# Fitting a minibinder to an Alba-like protein

A site that mixes nonpolar side chains, charges and backbone polar groups poses a chemical problem. Covering it displaces water, which favors the nonpolar parts but costs every polar group left without a partner. Here such a site spans helix and strands on the DNA/RNA-binding protein Alba-like domain-containing protein from Thermofilum.

Target sequence: MVVALSSRDKDVIIIGEKSPGSYALEVLHRFRSGGKRIVLKAYGHNISKAAYVAETLRRVTGGKAAYCRIALNSEELGEETEEKCVPTIEIEMLYEG

The binder has 93 residues and begins with no reliably predicted placement on the target.

Starting sequence: SELSKSEIERFGLLLFVGLTFLPKGLSAEFDAKTGTLTIGGQRVVVSEDDMREFLEQFREARRRADAEDEDDEEDLRKVASNFIDRLLARLRQ

Computed backbone of the complex, before any changes:
């Protein structure tokens, strides 16, 4: 599979099957490298993991990583015959460090 | 009349984790800076008292379910659903 990612995708982390700690560490590395904004995006059963990652980041940074926008939506991700809509979350965080 | 930054952030996170179990077709967004909640295209200002009540109800629900076999997401879903139902009921008037 060829992945053609733009520079805009750098701000989005899609929460999947990795551990919450792995995602938190990846975000912390981005913040330490000068990043100021990240969006955690998750689908279905991964939504609670995304919330856990965001809370972990808020705690370990002493509040320097903070939620500025939280959105819940529905997206059509499955095939027409099985899954028409899946709940999604986007947690936008800003880093003031 | 200000909630702490931590309390506002906790409110938003807990509410939206609870909302993941609402019927499909609903969208919602919370802006922590303005305290503005949008549900299904309707804008609802969530007062400081509303946020405190939500956080207190969740804390009380957790205390009643004080057991190691409890499902944390189930408690959160119930509190969030009741909270949204009350807000939407106010808008129907």
């Amino acid at each position: 599979m060829v992945v053609a990612l733009s520079s805009r995708d750098k701000d989005v982390i899609i929460i999947g099957e990795k551990s919450p700690g792995s995602y938190a560490l990846e975000v912390l590395h981005r913040f330490r490298s000068g990043g100021k904004r990240i969006v955690l995006k998750a689908y279905g059963h991964n939504i609670s993991k995304a919330a856990y990652v965001a809370e972990t980041l808020r705690r370990v940074t002493g509040g320097k990583a903070a939620y500025c926008r939280i959105a819940l939506n529905s997206e059509e991700l499955g095939e027409e015959t099985e899954e028409k809509c899946v709940p999604t979350i986007e947690i936008e965080m800003l880093y003031e460090g | 009349s200000e909630l702490s930054k931590s309390e506002i952030e906790r409110f938003g996170l807990l509410l939206f984790v609870g909302l993941t179990f609402l019927p499909k077709g609903l969208s919602a967004e919370f802006d922590a800076k303005t305290g503005t909640l949008t549900i299904g295209g309707q804008r609802v200002v969530v007062s400081e008292d509303d946020m405190r009540e939500f956080l207190e109800q969740f804390r009380e629900a957790r205390r009643r379910a004080d057991a190691e076999d409890e499902d944390d997401e189930e408690d959160l879903r119930k509190v969030a659903s009741n909270f949204i139902d009350r807000l939407l009921a106010r808008l129907r008037q």

All structures and effects on binding below are computed rather than measured, and may be mistaken. Each step makes one or more swaps in the incumbent, the best design so far, and is judged against it. Target residues are always labelled as such; all others belong to the binder.

## Step 1: K to R at position 5, A to V at position 32

Predicted binding is greatly improved, and this variant becomes the incumbent. A defined complex now appears. V32, in a loop, rests against target Y67 and C68 and forms a backbone hydrogen bond with the latter, while R5 in helix 1 only grazes target A66. Valine favors extended backbones and may help the chains pair, though neither swap is tested alone.

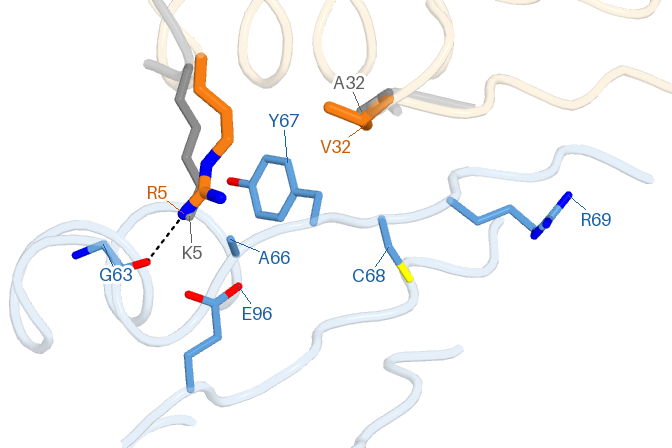
The swaps to V32 and R5 near target A66, Y67 and C68, with old side chains gray, new ones orange and target residues blue. Each close-up shows one of several predicted models, with close polar atoms joined by dashes; the description keeps to bonds found in a majority of the models.

## Step 2: S to R at position 6, D to E at position 31, K to Q at position 78

The variant is predicted to bind better, so all three swaps stay. In helix 1, R6 brings a like charge near target R58, which S6 only brushed. E31 in strand 1 adds a faint contact with target R69, and position 78 in helix 3 has no lasting contact either way. Elsewhere, L22 and K24 gain packing while E9, L26 and S27 lose contacts. These mixed changes do not explain the gain.

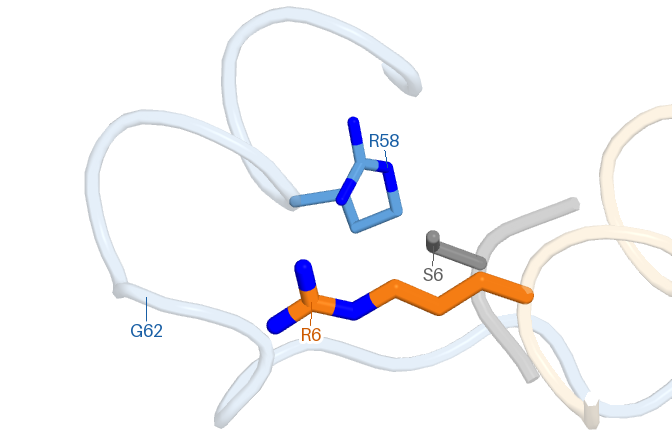
S to R at position 6, beside target R58 and G62.

## Step 3: K to P at position 24, A to L at position 28

This pair is inferior by the score and is dropped. Loop residue K24 forms a salt bridge with target E76; proline gives that up, lying against target S74 and C85. L28 keeps strand 1's backbone bond to target L72 and adds packing there. The lost charge or proline's rigidity may outweigh the added contacts.

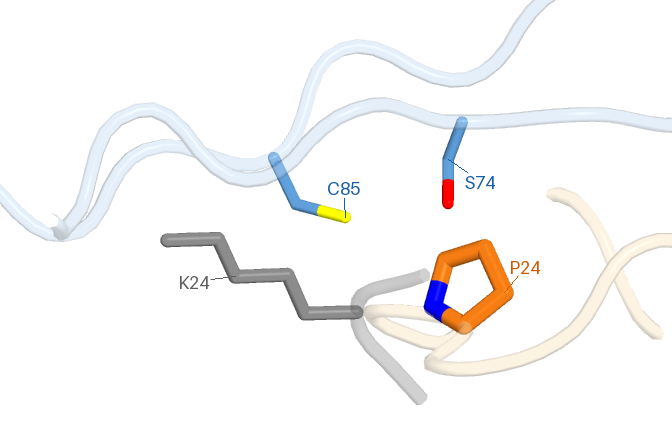
K to P at position 24 near target S74 and C85, with the old binder overlaid on the new pose.

## Step 4: G to N at position 12, E to D at position 73

By the model, this variant is far less likely to bind, and the incumbent stands. G12 in helix 1 lightly contacts target I70, as E73 in helix 3 does target S48. After the swaps, no dependable complex emerges. Asparagine may crowd a spot that suits glycine, but D73 could also contribute.

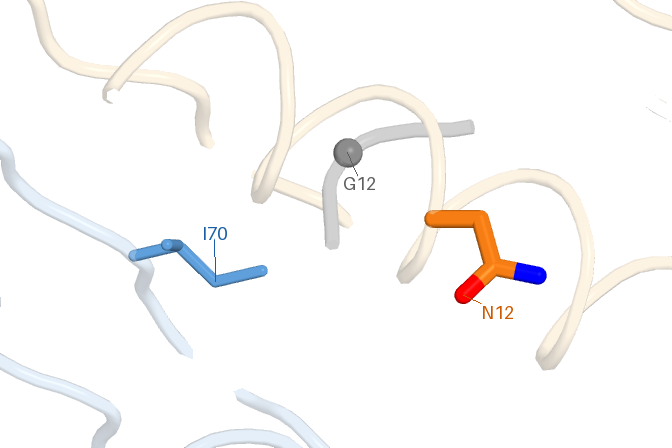
G to N at position 12 near target I70, with the variant overlaid on the earlier pose.

## Step 5: G to F at position 12, L to N at position 13, L to I at position 22

Predicted binding is sharply reduced, and none of the swaps is kept. In the incumbent, L13 of helix 1 lies against target A51 and Y67, and loop residue L22 against target L72. The variant cannot be placed reliably. A bulky ring at 12 and a polar amide at 13 are both plausible causes.

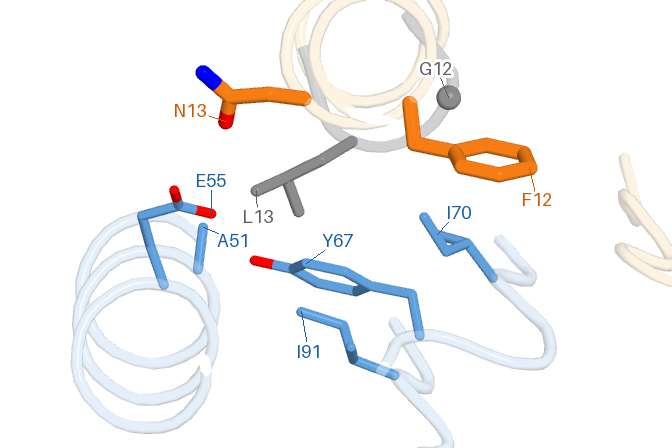
The swaps to N13 and F12, overlaid on the earlier pose near target A51, Y67 and I70.

## Step 6: F to K at position 21

This single swap is far superior by the score and enters the incumbent. Neither side chain at this helix 1 position holds a persistent contact with the target, so the contacts offer no explanation. Lysine may simply suit a water-facing position better than an aromatic ring does.

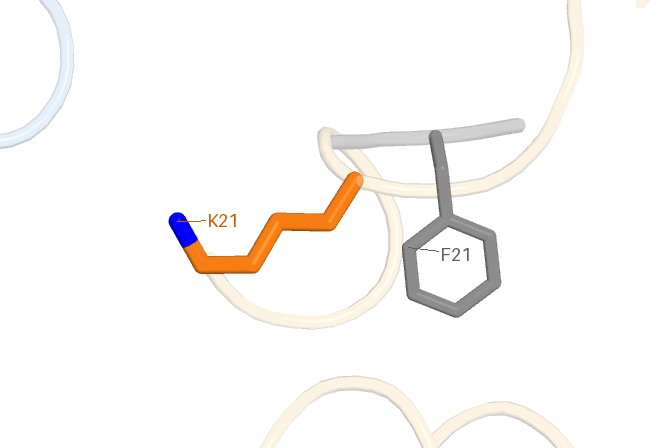
F to K at position 21, with no target residue near enough to draw.

## Step 7: L to I at position 19, K to L at position 24

Predicted binding is essentially unchanged, and the incumbent remains. In helix 1, I19 meets target L72 just as leucine does. L24 extends the loop's contact from target C85 to target V86 and P87, but the broader nonpolar contact brings the pair no evident advantage.

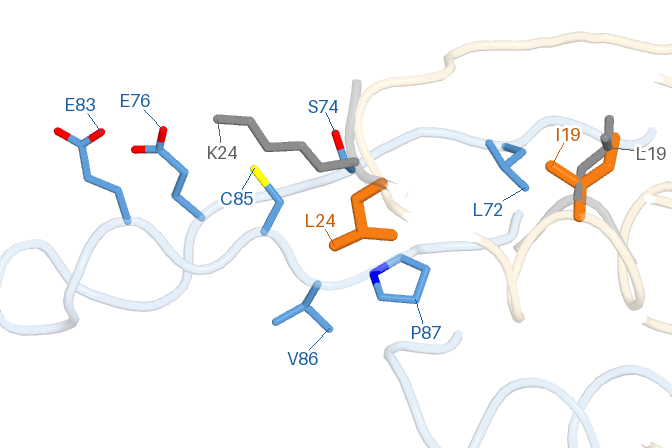
The swaps to L24 and I19, near target L72, C85, V86 and P87.

## Step 8: R to W at position 5, F to Q at position 16, T to I at position 20

The variant is predicted to bind much worse and is discarded. In the incumbent's helix 1, R5 hydrogen-bonds to the backbone of target Y67, F16 covers target I70, A71 and L72, and T20 meets target I47 and L72. The variant has no trustworthy placement. Putting glutamine on a nonpolar patch is a likely cost, though the three effects cannot be separated.

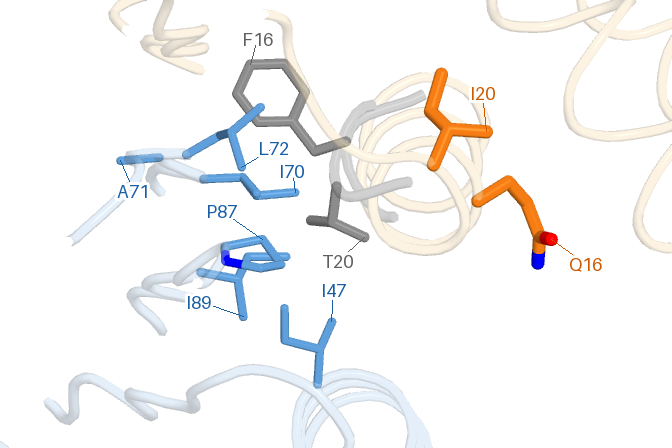
The swaps to Q16 and I20, overlaid on the earlier pose near target I47, I70 and L72.

## Step 9: T to S at position 20

The two designs are about level by the score, so T20 stays. Serine, one methyl group smaller, retains target I47 but loses target L72. Meanwhile L13 and K21 gain contacts, and R6 loses a salt bridge to target E55. The methyl appears dispensable, or its loss is offset.

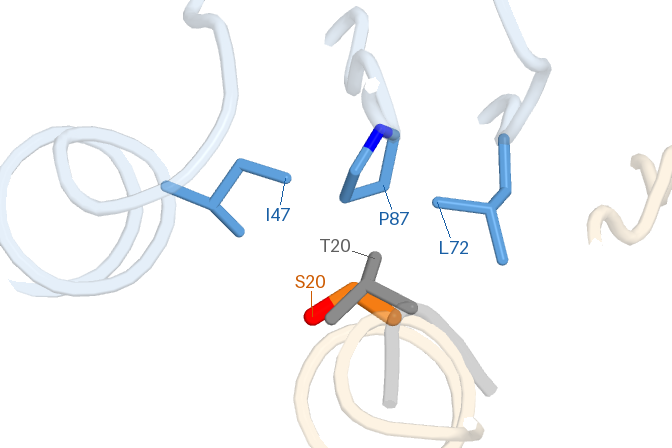
T to S at position 20, beside target I47, L72 and P87.

## Step 10: E to V at position 29

Valine greatly reduces predicted binding and is rejected. Both side chains lie against target R69 and A71 from strand 1, but only glutamate can form a salt bridge with that arginine. E31 takes up a bridge to it instead without rescuing the design, which suggests that the position of the negative charge matters.

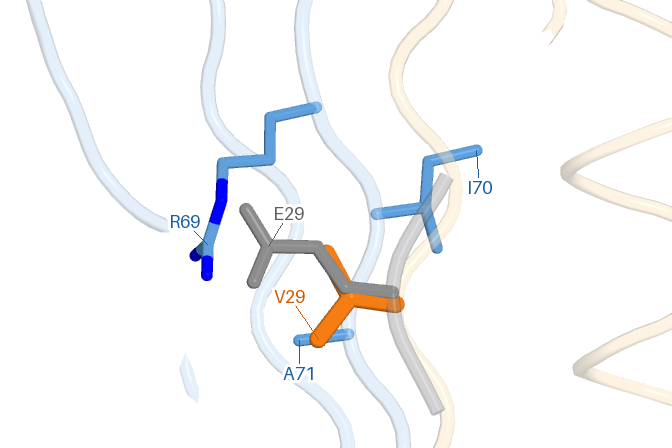
E to V at position 29, beside target R69, I70 and A71.

## Step 11: R to K at position 5, L to D at position 26

The model rates this pair less likely to bind, and the incumbent holds. K5 keeps the positive charge but loses arginine's hydrogen bond to the backbone of target Y67. In the loop, D26 gives up leucine's packing against target L72 and merely skims target N73 and S74. Either loss could account for the decline.

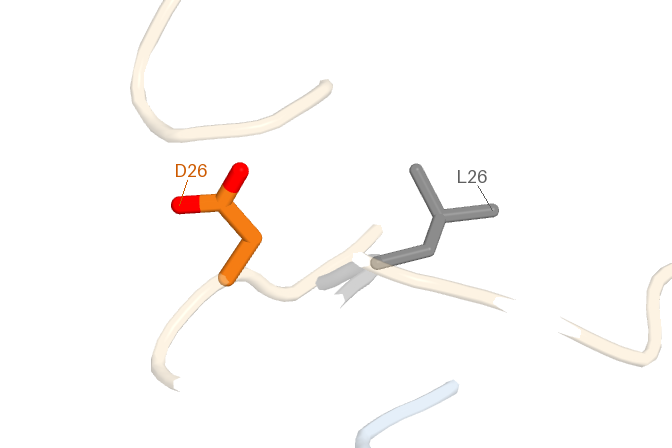
L to D at position 26, with the old binder overlaid on the new pose and no target residue near enough to draw.

## Step 12: F to I at position 16, L to I at position 26

Predicted binding is improved, and both isoleucines join the incumbent. I16 preserves the ring's contacts with target I70, A71 and L72 and also reaches target I89. I26 still meets target L72, while L13 loses some packing. The branched side chain may fit the patch at 16 more closely, but the gain belongs to the pair.

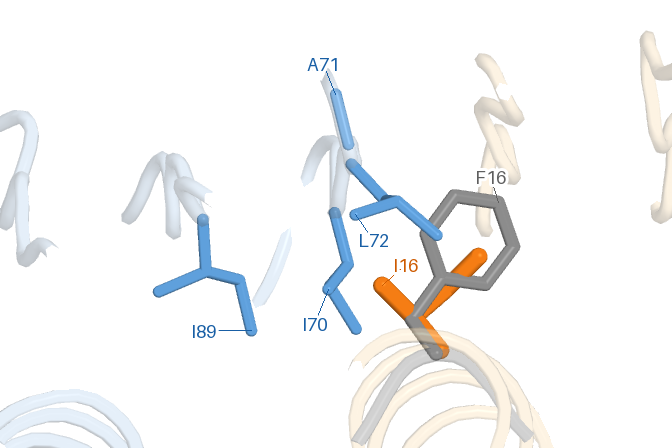
F to I at position 16, among target I70, A71, L72 and I89.

## Step 13: T to E at position 20, F to Y at position 30

The result is far inferior by the score and is set aside. E20 adds target P87 to threonine's contacts, placing a charge among nonpolar groups, which is probably costly. Y30 keeps strand 1's backbone bond to target I70, although its hydroxyl may carry its own penalty. R5 and E9 also lose their hydrogen bonds to target Y67.

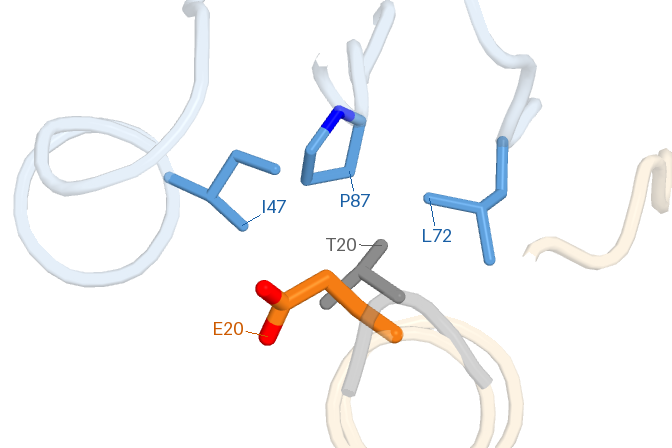
T to E at position 20, beside target I47, L72 and P87.

## Step 14: R to Y at position 5, I to E at position 16, I to V at position 26

Predicted binding falls steeply, leaving the incumbent in place. The swaps alter residues that bond to target Y67 and cover the patch around target L72, and no reliable complex remains. Burying a carboxylate at 16 is a likely problem, echoing glutamine in step 8, although both variants also replace R5.

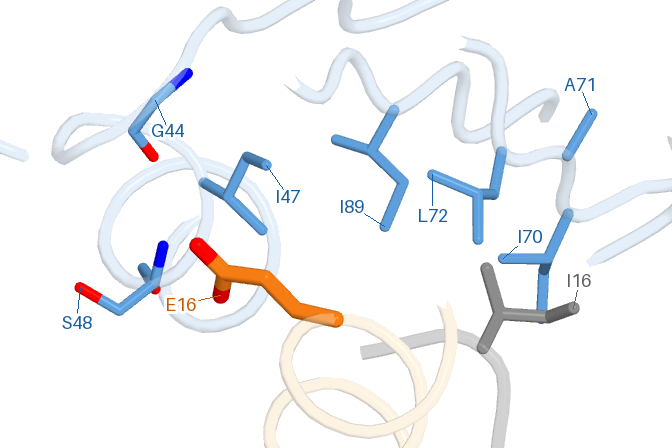
I to E at position 16, overlaid on the earlier pose near target I70, A71, L72 and I89.

## Step 15: G to I at position 12, S to K at position 27

This design is much less likely to bind, by the model, and is not kept. I12 presses against target Y67 and I70, where glycine makes little contact. In the loop, K27 replaces serine's hydrogen bond to target N73 with simple packing. E9 gains a salt bridge to target R58, but it and R5 lose their bonds to target Y67, suggesting that bulk at 12 shifts the helix.

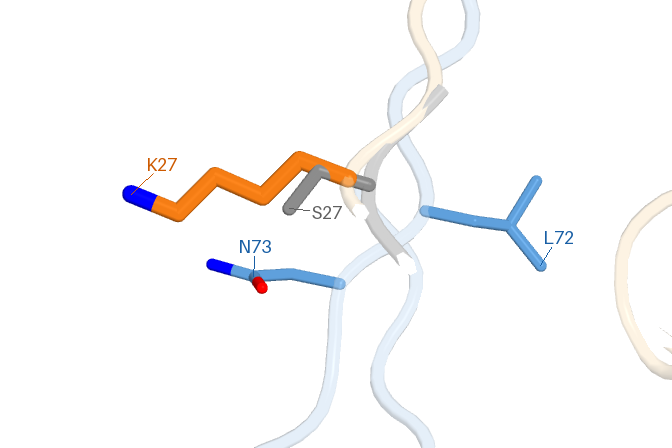
S to K at position 27, beside target L72 and N73.

## Step 16: T to Y at position 20

With tyrosine, the binder is predicted to bind worse, so threonine is retained. The ring keeps target I47 and L72 and reaches target P87. However, I26 loses target L72, and E9 loses its hydrogen bond to target Y67. A large residue here seems to gain contact at the expense of others.

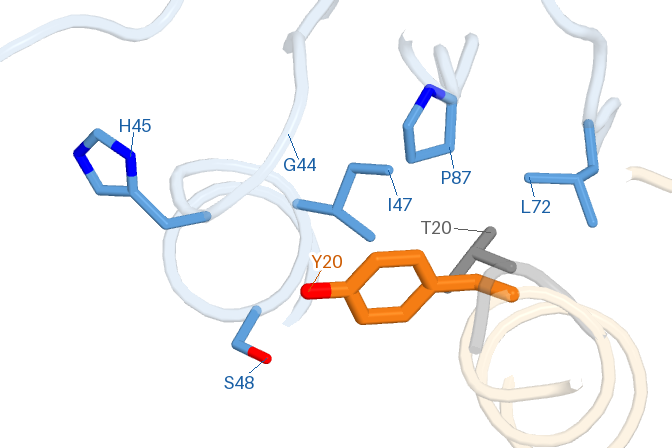
T to Y at position 20, near target I47, L72 and P87.

## Step 17: I to L at position 16, F to L at position 30

Predicted binding is strongly reduced, and neither leucine is adopted. L16 holds target I70 and L72 but loses target A71 and I89, while L30 preserves the backbone bond to target I70. T20 and I26 both leave target L72. Since both swaps stay nonpolar, shape probably matters at one or both positions.

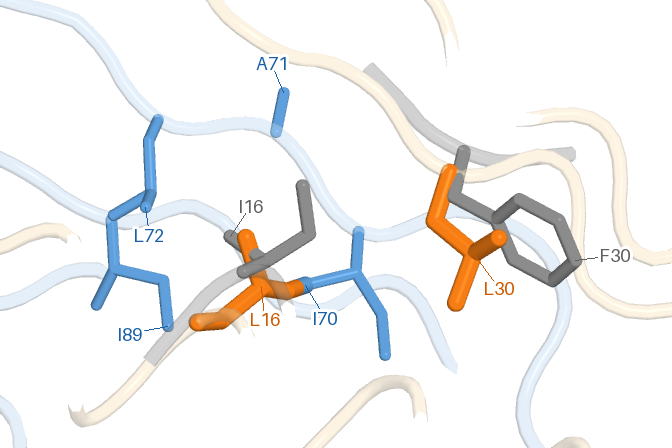
The swaps to L16 and L30, near target I70, A71, L72 and I89.

## Step 18: R to V at position 6, E to R at position 31

The variant is predicted to bind about as well as the incumbent, which stays. V6 gives up a salt bridge with target E55 but also removes a like charge beside target R58. R31 brings a positive charge against target R69, while E29 regains its bridge to that residue. These effects may roughly cancel.

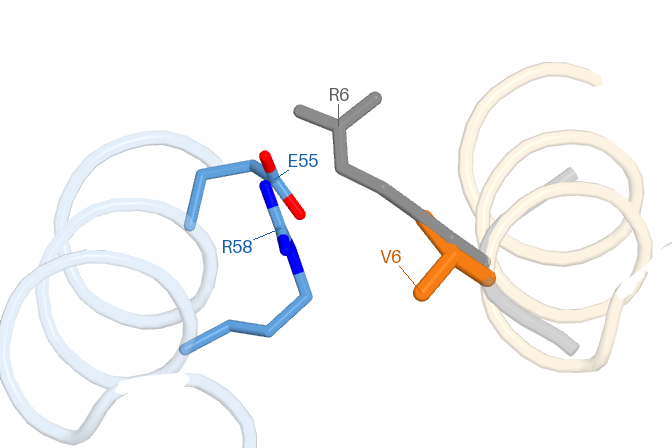
R to V at position 6, beside target E55 and R58.

## The final design

The best design is the incumbent from step 12, predicted to bind far better than the start. It carries R5 and V32 from step 1; R6, E31 and Q78 from step 2; K21 from step 6; and I16 and I26 from step 12.

Final sequence: SELSRREIERFGLLLIVGLTKLPKGISAEFEVKTGTLTIGGQRVVVSEDDMREFLEQFREARRRADAEDEDDEEDLRQVASNFIDRLLARLRQ

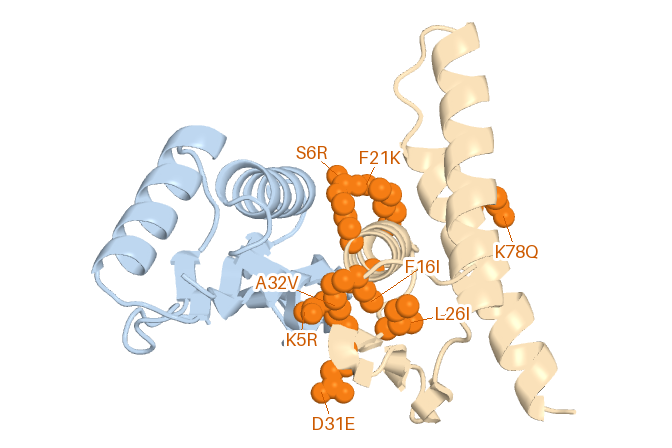
The final complex, with the target pale blue, the binder pale orange and side chains that differ from the start as orange spheres.

## What this target wants from a binder

The predictions favor a binder that pairs with the target's strand and lays a helix over the adjoining nonpolar surface. A28, F30 and V32 make backbone hydrogen bonds to target L72, I70 and C68, respectively. Nonpolar L13 covers target A51 and Y67, while I16 and I26 converge on target L72. Position 20 does best with a small side chain, threonine or serine.

Polar residues complete the modelled interface: R5 and E9 bond to the backbone of target Y67, and S27 to target N73. R6 pairs with target E55 but appears replaceable. Single swaps favor glutamate over valine at 29, beside target R69, although that salt bridge comes and goes. They also favor lysine over phenylalanine at 21, despite its lack of lasting contact.

The predictions argue against a large ring at 20. Less certainly, because these swaps come with others, they disfavor replacing G12, R5 or F30, putting polar side chains at 13 or 16, and putting acidic ones at 20 or 26. Added contact is not enough to improve predicted binding when it costs existing packing or hydrogen bonds.